# Designing a minibinder against a cation efflux protein domain

This site asks a binder to handle several kinds of chemistry at once. A β-strand offers backbone hydrogen bonds, while the helices beside it mix greasy side chains with acidic and basic ones. Covering the nonpolar surface can pay, but stripping water from a charge without giving it a partner is costly.

The target is a cation efflux protein cytoplasmic domain-containing protein from malvids: MMDLQESLKESVAHNSNIYVEESDIEAIVHNIFSSKFPQKMVVERITPHLLQGKILLEIEVSMPPDTLIRDAMKVAEAAEKEILKAASNIFQVSLHLRLGRPLP

The starting binder has 81 residues: MSLEEIEKEALEAIEEVVEIFKERPKKSNFIWRFEYEIKGLEIEFYIDGNKKSIKVNFKGPAEYSEALEKLKKEFEKLLKQ

Co-folded model of the target and the binder:
Amino acid sequence: MMDLQESLKESVAHNSNIYVEESDIEAIVHNIFSSKFPQKMVVERITPHLLQGKILLEIEVSMPPDTLIRDAMKVAEAAEKEILKAASNIFQVSLHLRLGRPLP
Amino acid sequence: MSLEEIEKEALEAIEEVVEIFKERPKKSNFIWRFEYEIKGLEIEFYIDGNKKSIKVNFKGPAEYSEALEKLKKEFEKLLKQ
Repeated sequence: MMDLQESLKESVAHNSNIYVEESDIEAIVHNIFSSKFPQKMVVERITPHLLQGKILLEIEVSMPPDTLIRDAMKVAEAAEKEILKAASNIFQVSLHLRLGRPLP
Repeated sequence: MSLEEIEKEALEAIEEVVEIFKERPKKSNFIWRFEYEIKGLEIEFYIDGNKKSIKVNFKGPAEYSEALEKLKKEFEKLLKQ
């Protein structure tokens, strides 16, 4: 049980005040999207991967069909900033955005 | 929508994404995958913030195959401008 705790400690070196357990990351990301970006994004899936004490995060979201591409990218940049601020042990975020008109 | 109208709208989306990609000023550890869909034509843009690179993938029914080849050529032209 010490090995997991030791690995997590090593990943905190950049910002020691905002370490997040892998089991908690999904709830934190959901809260960011629901509180900061209501009705701009719908979170479809969040998949964290633990790699040597750091989290590689995959997020799938959809946006309203009439969202302009330029606006979608600005929201994605703002979401990136909020996610990286929320946890110091996130190494990389892969954000998958779906835009355009739904199929009938 | 006609196939010609779908192709035009898809090209406009490609132009806008490429323009925004070229405006990004810095590297990041963020990977963006934009999926754009119109009437079964799917375009996926893959933007790697660390490499500062963009790739595109096209999918669609066989009736779009000629339009997809044209769109791919146009994408490559826009990147080189």

Every structure and binding effect here is computed by a prediction model, and none is measured. Each mutant is built on the best design so far, called the template. At the start, the binder's first strand pairs with the target strand from Val93 to Leu99, and its first helix lies against target Ile69, Arg70 and Met73.

## F34W/E37L

Relative to the template, F34W/E37L weakens the predicted association with the target. On the binder's first strand, Phe34 touches target Leu97, and tryptophan also reaches Ile69 and Leu99. Leu37 keeps the backbone bonds to target Leu99 and Arg101 and adds contact with Arg98, while binder Phe30 loses target Val93. The larger ring may crowd the interface, but neither substitution is tested alone.

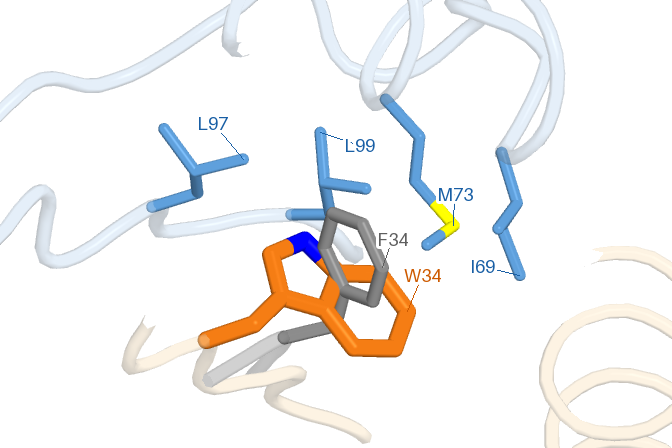
F34W near target Ile69, Met73, Leu97 and Leu99, with the old side chain gray, the new one orange and target residues blue. These views use one predicted model apiece and draw its polar contacts as dashes; some don't hold up in repeat predictions, and the text doesn't count them.

## S28K

When S28K is introduced, the modelled complex is weaker. Neither serine nor lysine makes lasting contact with the target from this binder loop, so the contacts don't explain the result.

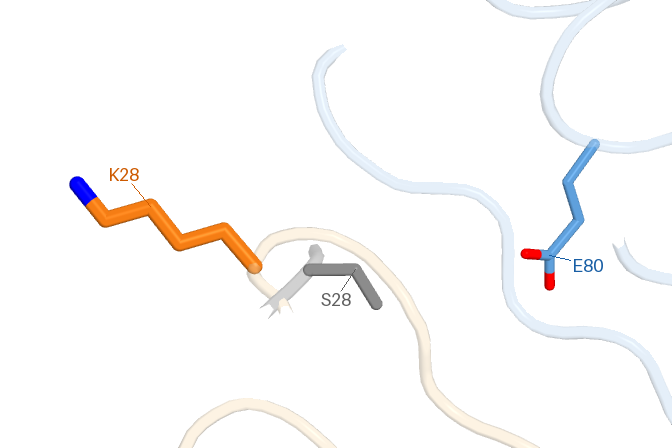
S28K, shown with target Glu80.

## N29Y/W32F

In the N29Y/W32F variant, the binder's predicted hold is weaker. Loop residue 29 loses its backbone bond to target Val93 and only grazes Glu80. On the strand, Trp32 spans target Met73, Ala76 and Glu77, whereas phenylalanine keeps just Ala76. Binder Phe30 also leaves Val93, and binder Glu35 leaves His96. Reduced helix coverage and frayed strand pairing could both contribute.

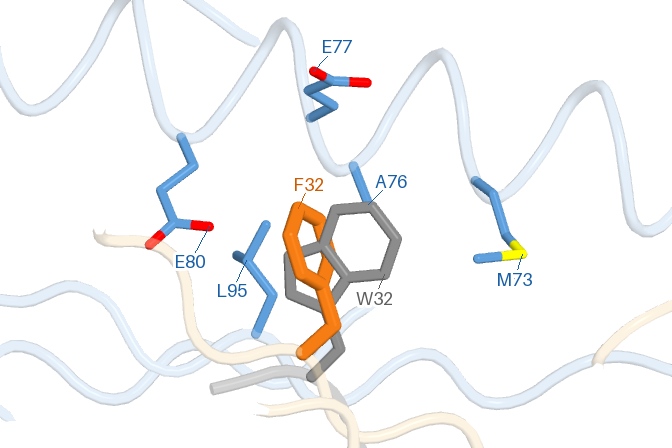
W32F among target Met73, Ala76, Glu77, Glu80 and Leu95.

## I20E

I20E is likely detrimental to binding, as modelled. Ile20, on the binder's first helix, rests against target Ile69, Arg70 and Met73. Glutamate gains a salt bridge to Arg70 and stays by Met73 but loses Ile69, and binder Tyr36 loses target Leu99. The ion pair probably can't repay the cost of putting a carboxylate in a greasy spot.

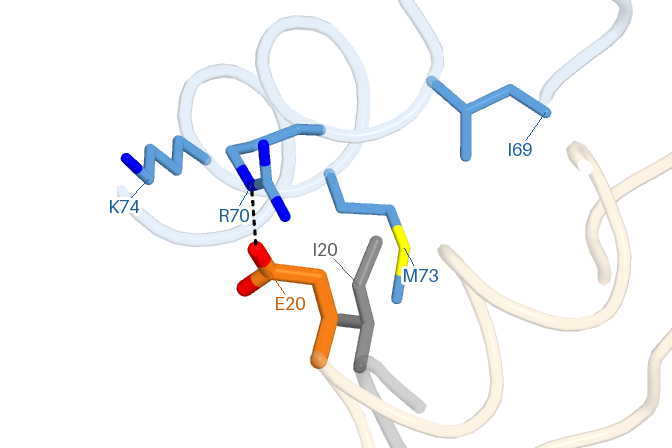
I20E beside target Ile69, Arg70, Met73 and Lys74.

## I20V/F30H

Here's what I20V/F30H does to this binder: it lowers predicted affinity. The shorter Val20 keeps target Arg70 and Met73 but misses Ile69. On the strand, His30 stays against target Glu80 and hydrogen-bonds to it, giving up Val93. Both substitutions reduce nonpolar character, which may outweigh the new bond.

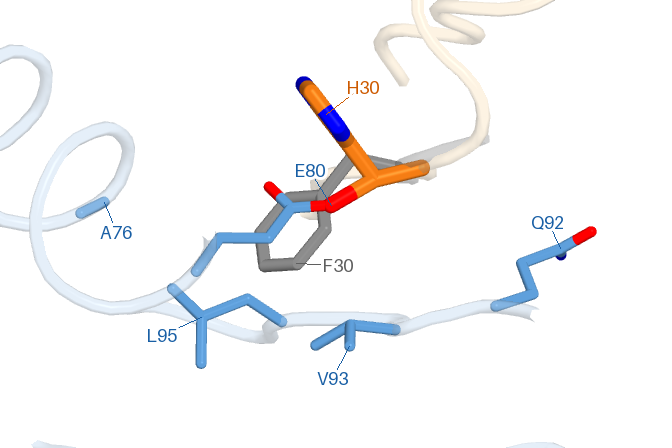
F30H with target Ala76, Glu80, Gln92, Val93 and Leu95.

## E9R/R24G/E35I/E37M

Compared with the template, E9R/R24G/E35I/E37M weakens the computed association. Binder Glu9, on the helix, loses its salt bridge to target Arg101, and binder Arg24, in a loop, loses its bridge to Glu77. Ile35 and Met37 preserve the strand pairing, but position 35 drops its side-chain contacts with target His96 and Arg98. Binder Phe30 and Tyr36 also lose Val93 and Leu99, respectively. Too much changes to blame any one loss.

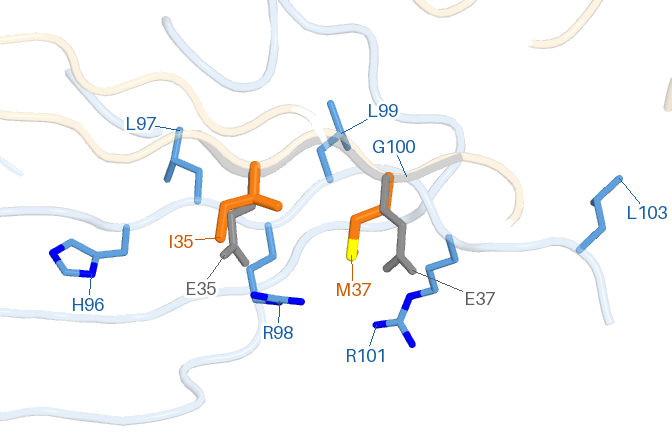
E35I and E37M along the target from His96 to Arg101, with Leu103.

## E16M/F30R/I31Y/W32Y

With E16M/F30R/I31Y/W32Y in place, the predicted complex is weaker. Met16 adds target Arg70 to its Ile69 contact. Arg30 forms a salt bridge with target Glu80 but sits near the like-charged Lys81. Tyr31 loses target Gln92, Ser94 and the backbone bond to Val93. Tyr32 hydrogen-bonds to Glu80, abandoning Met73, Ala76 and Glu77, and binder Glu35 loses His96. The new polar bonds seem a poor trade for that packing and pairing.

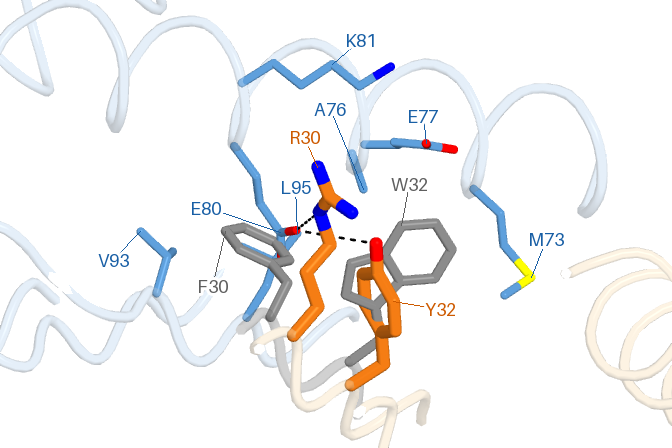
W32Y and F30R near target Met73, Ala76, Glu77, Glu80 and Lys81.

## V17L/I31V/R33L/E35D

In the V17L/I31V/R33L/E35D variant, the predicted hold is far weaker. The model can't place the binder reliably, so there are no new contacts to read. In the template, Val17 touches target Ile69, while Ile31, Arg33 and Glu35 pair with the target strand. Aspartate is a poor strand former and might disturb that pairing, though this is only a guess.

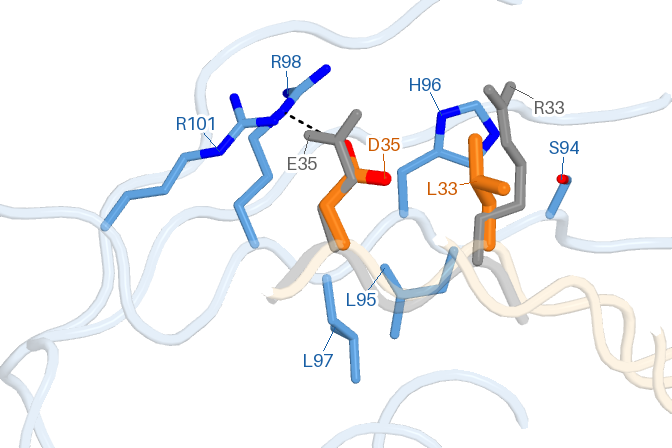
E35D and R33L, shown with target Ser94 through Arg98 and Arg101.

## K8R/E37N/I38L/K39M

K8R/E37N/I38L/K39M is predicted to be beneficial for binding. Position 8, on the helix, stays clear of the target. At the end of the binder strand, Asn37 keeps the backbone bonds to target Leu99 and Arg101 and adds contact with Pro102, while Leu38 brushes Arg101. Where Lys39 only skims target Leu103, methionine settles against it and makes a backbone bond to Arg101. Binder Ser28 also gains a hydrogen bond to target Glu80.

Longer pairing and a nonpolar partner for Leu103 plausibly help, although the credit belongs to the set. This mutant becomes the template.

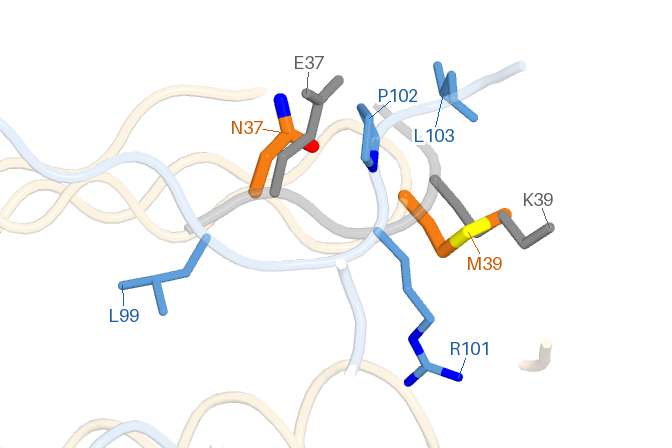
E37N and K39M beside target Leu99, Arg101, Pro102 and Leu103.

## E16D

Here's the effect of E16D: it raises predicted affinity. In the current template, helix residue Glu16 touches target Ile69 and forms a salt bridge with Arg70. Aspartate keeps the bridge and lies against Arg70 instead, while Phe45, on the binder's second strand, picks up Ile69. The shorter acid may satisfy the arginine while leaving Ile69 to nonpolar neighbors. E16D is carried forward.

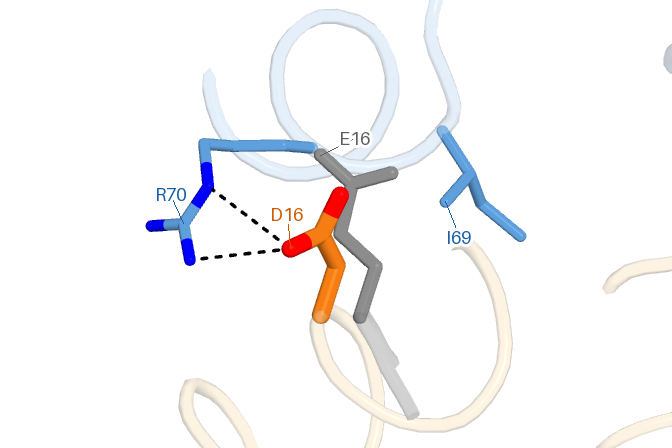
E16D next to target Ile69 and Arg70.

## F30A/F45D

Relative to the template, F30A/F45D greatly weakens the predicted association, and no dependable binding mode emerges. In the template, Phe30 covers target Glu80, Leu84 and Val93, and Phe45 touches Ile69. Alanine removes most of a side chain, and aspartate puts charge in a nonpolar position. Either could harm the interface or the binder's own fold.

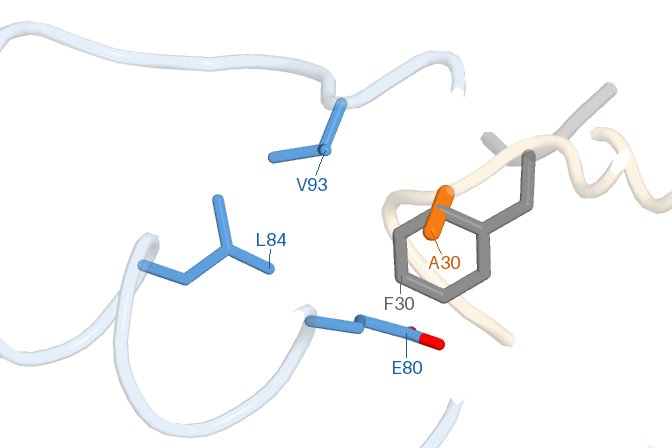
F30A with target Glu80, Leu84 and Val93.

## E35W

When E35W is introduced, the computed complex is weaker. Tryptophan retains the strand's backbone bonds to target Leu97 and Leu99 and the contact with Arg98, but loses glutamate's hydrogen bond and packing with His96. That loss needn't be the cause, since the bulky indole may simply fit this spot poorly.

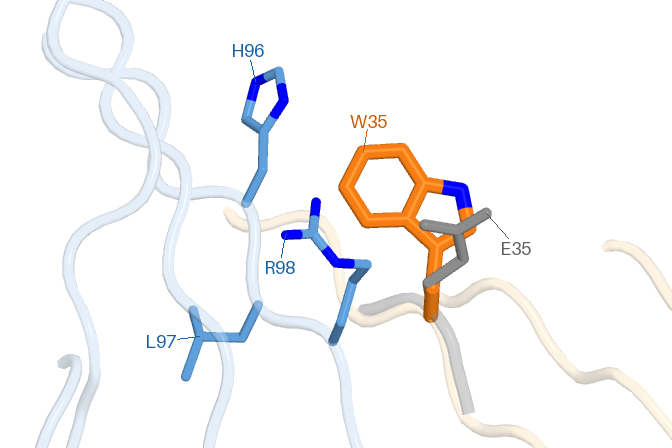
E35W opposite target His96, Leu97 and Arg98.

## E9D

In the E9D variant, the predicted hold is about unchanged. The shorter acid no longer reaches target Arg101 from the helix, and binder Arg24 loses its bridge to Glu77. Meanwhile, binder Ala13 gains target Ile69 and binder Phe34 gains Ala76. Either these salt bridges are worth little or the new packing offsets them. The template keeps Glu9.

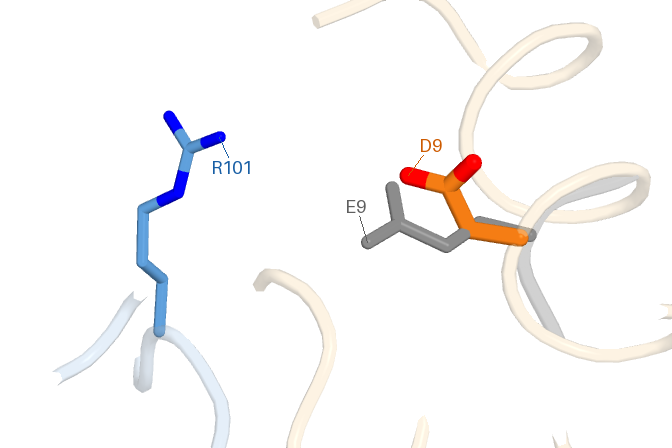
E9D, shown with target Arg101.

## E9Y/E19R/I20P/F34L

E9Y/E19R/I20P/F34L is likely very detrimental to binding, going by the model. Tyr9 loses the bridge to target Arg101, position 19 remains out of contact, and Pro20 gives up Arg70 and Met73. Leu34 keeps target Leu97 and trades Met73 for Ile69 and Leu99. Binder Asp16 gains Ile69 as Val17 loses it, and Asn29 and Phe30 both leave Val93. Proline, which disrupts helical hydrogen bonding, is the natural suspect, but it isn't isolated.

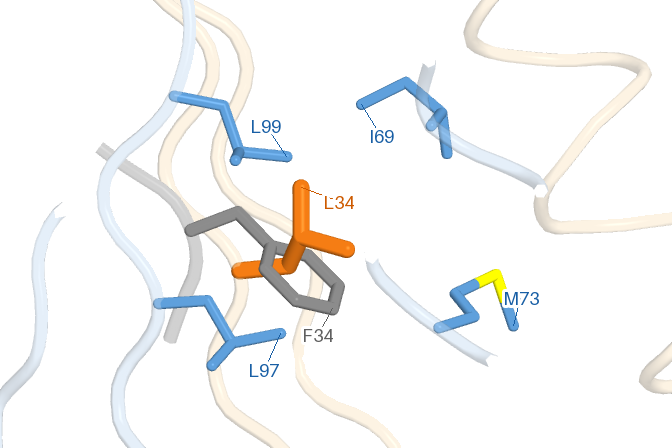
F34L among target Ile69, Met73, Leu97 and Leu99.

## I31L

Here's what I31L does: it lowers predicted affinity. Leucine still touches target Gln92 and Ser94 and bonds to the Leu95 backbone, but binder residues 29 and 31 both lose their backbone bonds to Val93. Side-chain contacts shuffle too: binder Ala13 and Asp16 gain Ile69, Trp32 gains Leu95, Phe30 loses Val93 and Phe45 loses Ile69. Isoleucine's β-branching favors an extended backbone, which probably keeps this end of the strand paired.

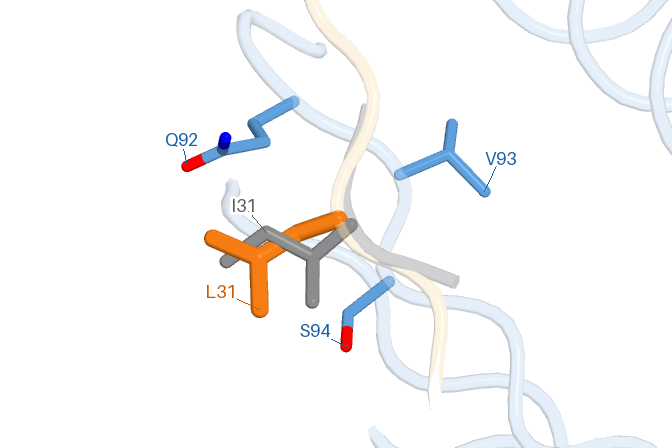
I31L opposite target Gln92, Val93 and Ser94.

## E9D/F30E/F34Y/N37H

Against the template, E9D/F30E/F34Y/N37H sharply weakens the predicted association, leaving the binder's placement uncertain. E9D is roughly neutral alone, so suspicion falls on the strand substitutions. Glu30 would face the like-charged target Glu80, Tyr34 would bring a hydroxyl toward Met73 and Leu97, and His37 replaces the asparagine beside Pro102. Their effects can't be separated.

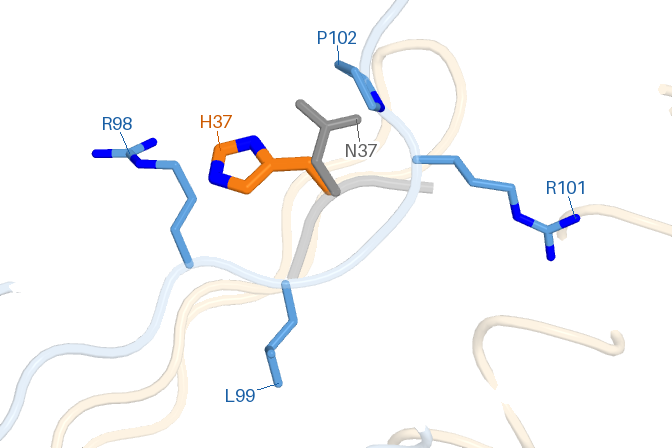
N37H, shown with target Arg98, Leu99, Arg101 and Pro102.

## F30V/F34I

When F30V/F34I is introduced, the predicted complex is tighter. Val30 keeps target Glu80 but lets go of Leu84 and Val93, while Ile34 holds the same Met73 and Leu97 as phenylalanine. On the binder helix, Ala13 gains target Ile69, Ile20 gains Lys74, and Glu23 forms a salt bridge with Lys74. Binder Phe45 loses Ile69.

Both new residues are compact and β-branched, so they may steady the strand and let the helix settle better. The pair enters the template together.

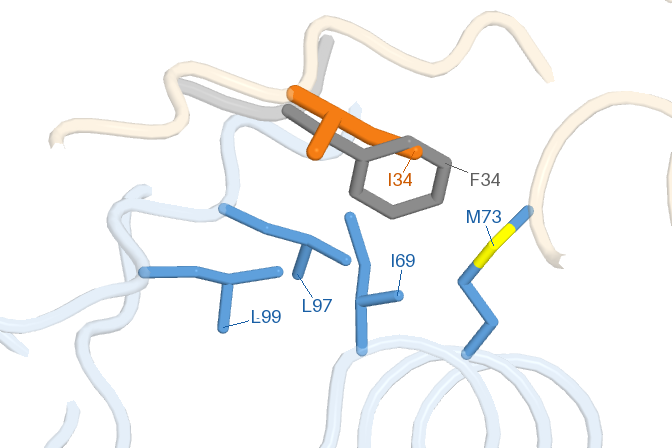
F34I with target Ile69, Met73, Leu97 and Leu99.

## E35F

In the E35F variant, the modelled hold is essentially unchanged. Phenylalanine keeps the backbone bonds to target Leu97 and Leu99 and the contact with Arg98, but loses His96. Tryptophan shows the same pattern on an earlier template and fares worse, so the His96 bond looks dispensable and the contacts don't explain the difference. Glu35 stays.

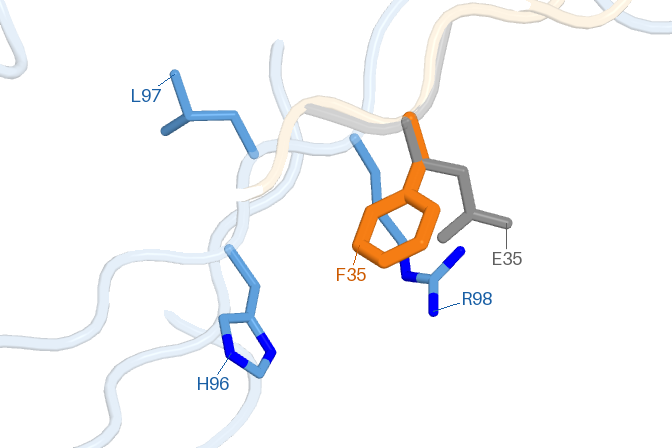
E35F opposite target His96, Leu97 and Arg98.

## What this target wants from a binder

The best design carries K8R/E16D/F30V/F34I/E37N/I38L/K39M. It is predicted to bind far better than the starting design, with a confidently modelled interface.

Its sequence is: MSLEEIEREALEAIEDVVEIFKERPKKSNVIWRIEYNLMGLEIEFYIDGNKKSIKVNFKGPAEYSEALEKLKKEFEKLLKQ

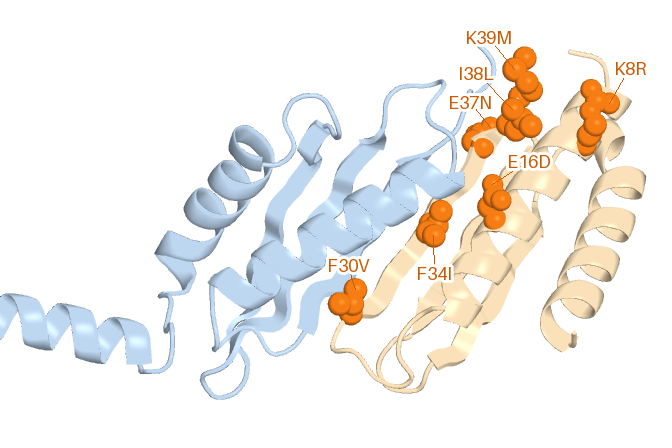
The whole final complex, with the target pale blue, the binder pale orange and side chains that differ from the start as orange spheres.

The predictions favor backbone pairing that runs from binder Asn29 to Met39, opposite target Val93 to Arg101. Along it, they prefer compact, β-branched side chains: Ile31, supported by a single substitution, and Val30 and Ile34, supported as a pair. Trp32 supplies a broad ring over target Met73, Ala76, Glu77 and Leu95, though it is only ever replaced alongside other residues. Asn37 and Met39, also part of a set, cover target Pro102 and Leu103. Position 35 accepts glutamate or phenylalanine.

On the binder helix, the predictions favor nonpolar Ala13, Val17 and Ile20 over the patch around target Ile69 and Met73, with a short acid at 16 for Arg70. Binder Glu23 pairs with target Lys74, and binder Arg24 with Glu77 and Glu80, while the Glu9 bridge to Arg101 looks optional.

The modelled results argue against glutamate at binder position 20, lysine at 28, leucine at 31 and tryptophan at 35. Combined mutants also suggest avoiding proline in the helix, polar or charged residues at 30, and larger rings at 34. Above all, a new salt bridge or hydrogen bond is not predicted to pay here when it comes at the expense of nonpolar packing or strand pairing.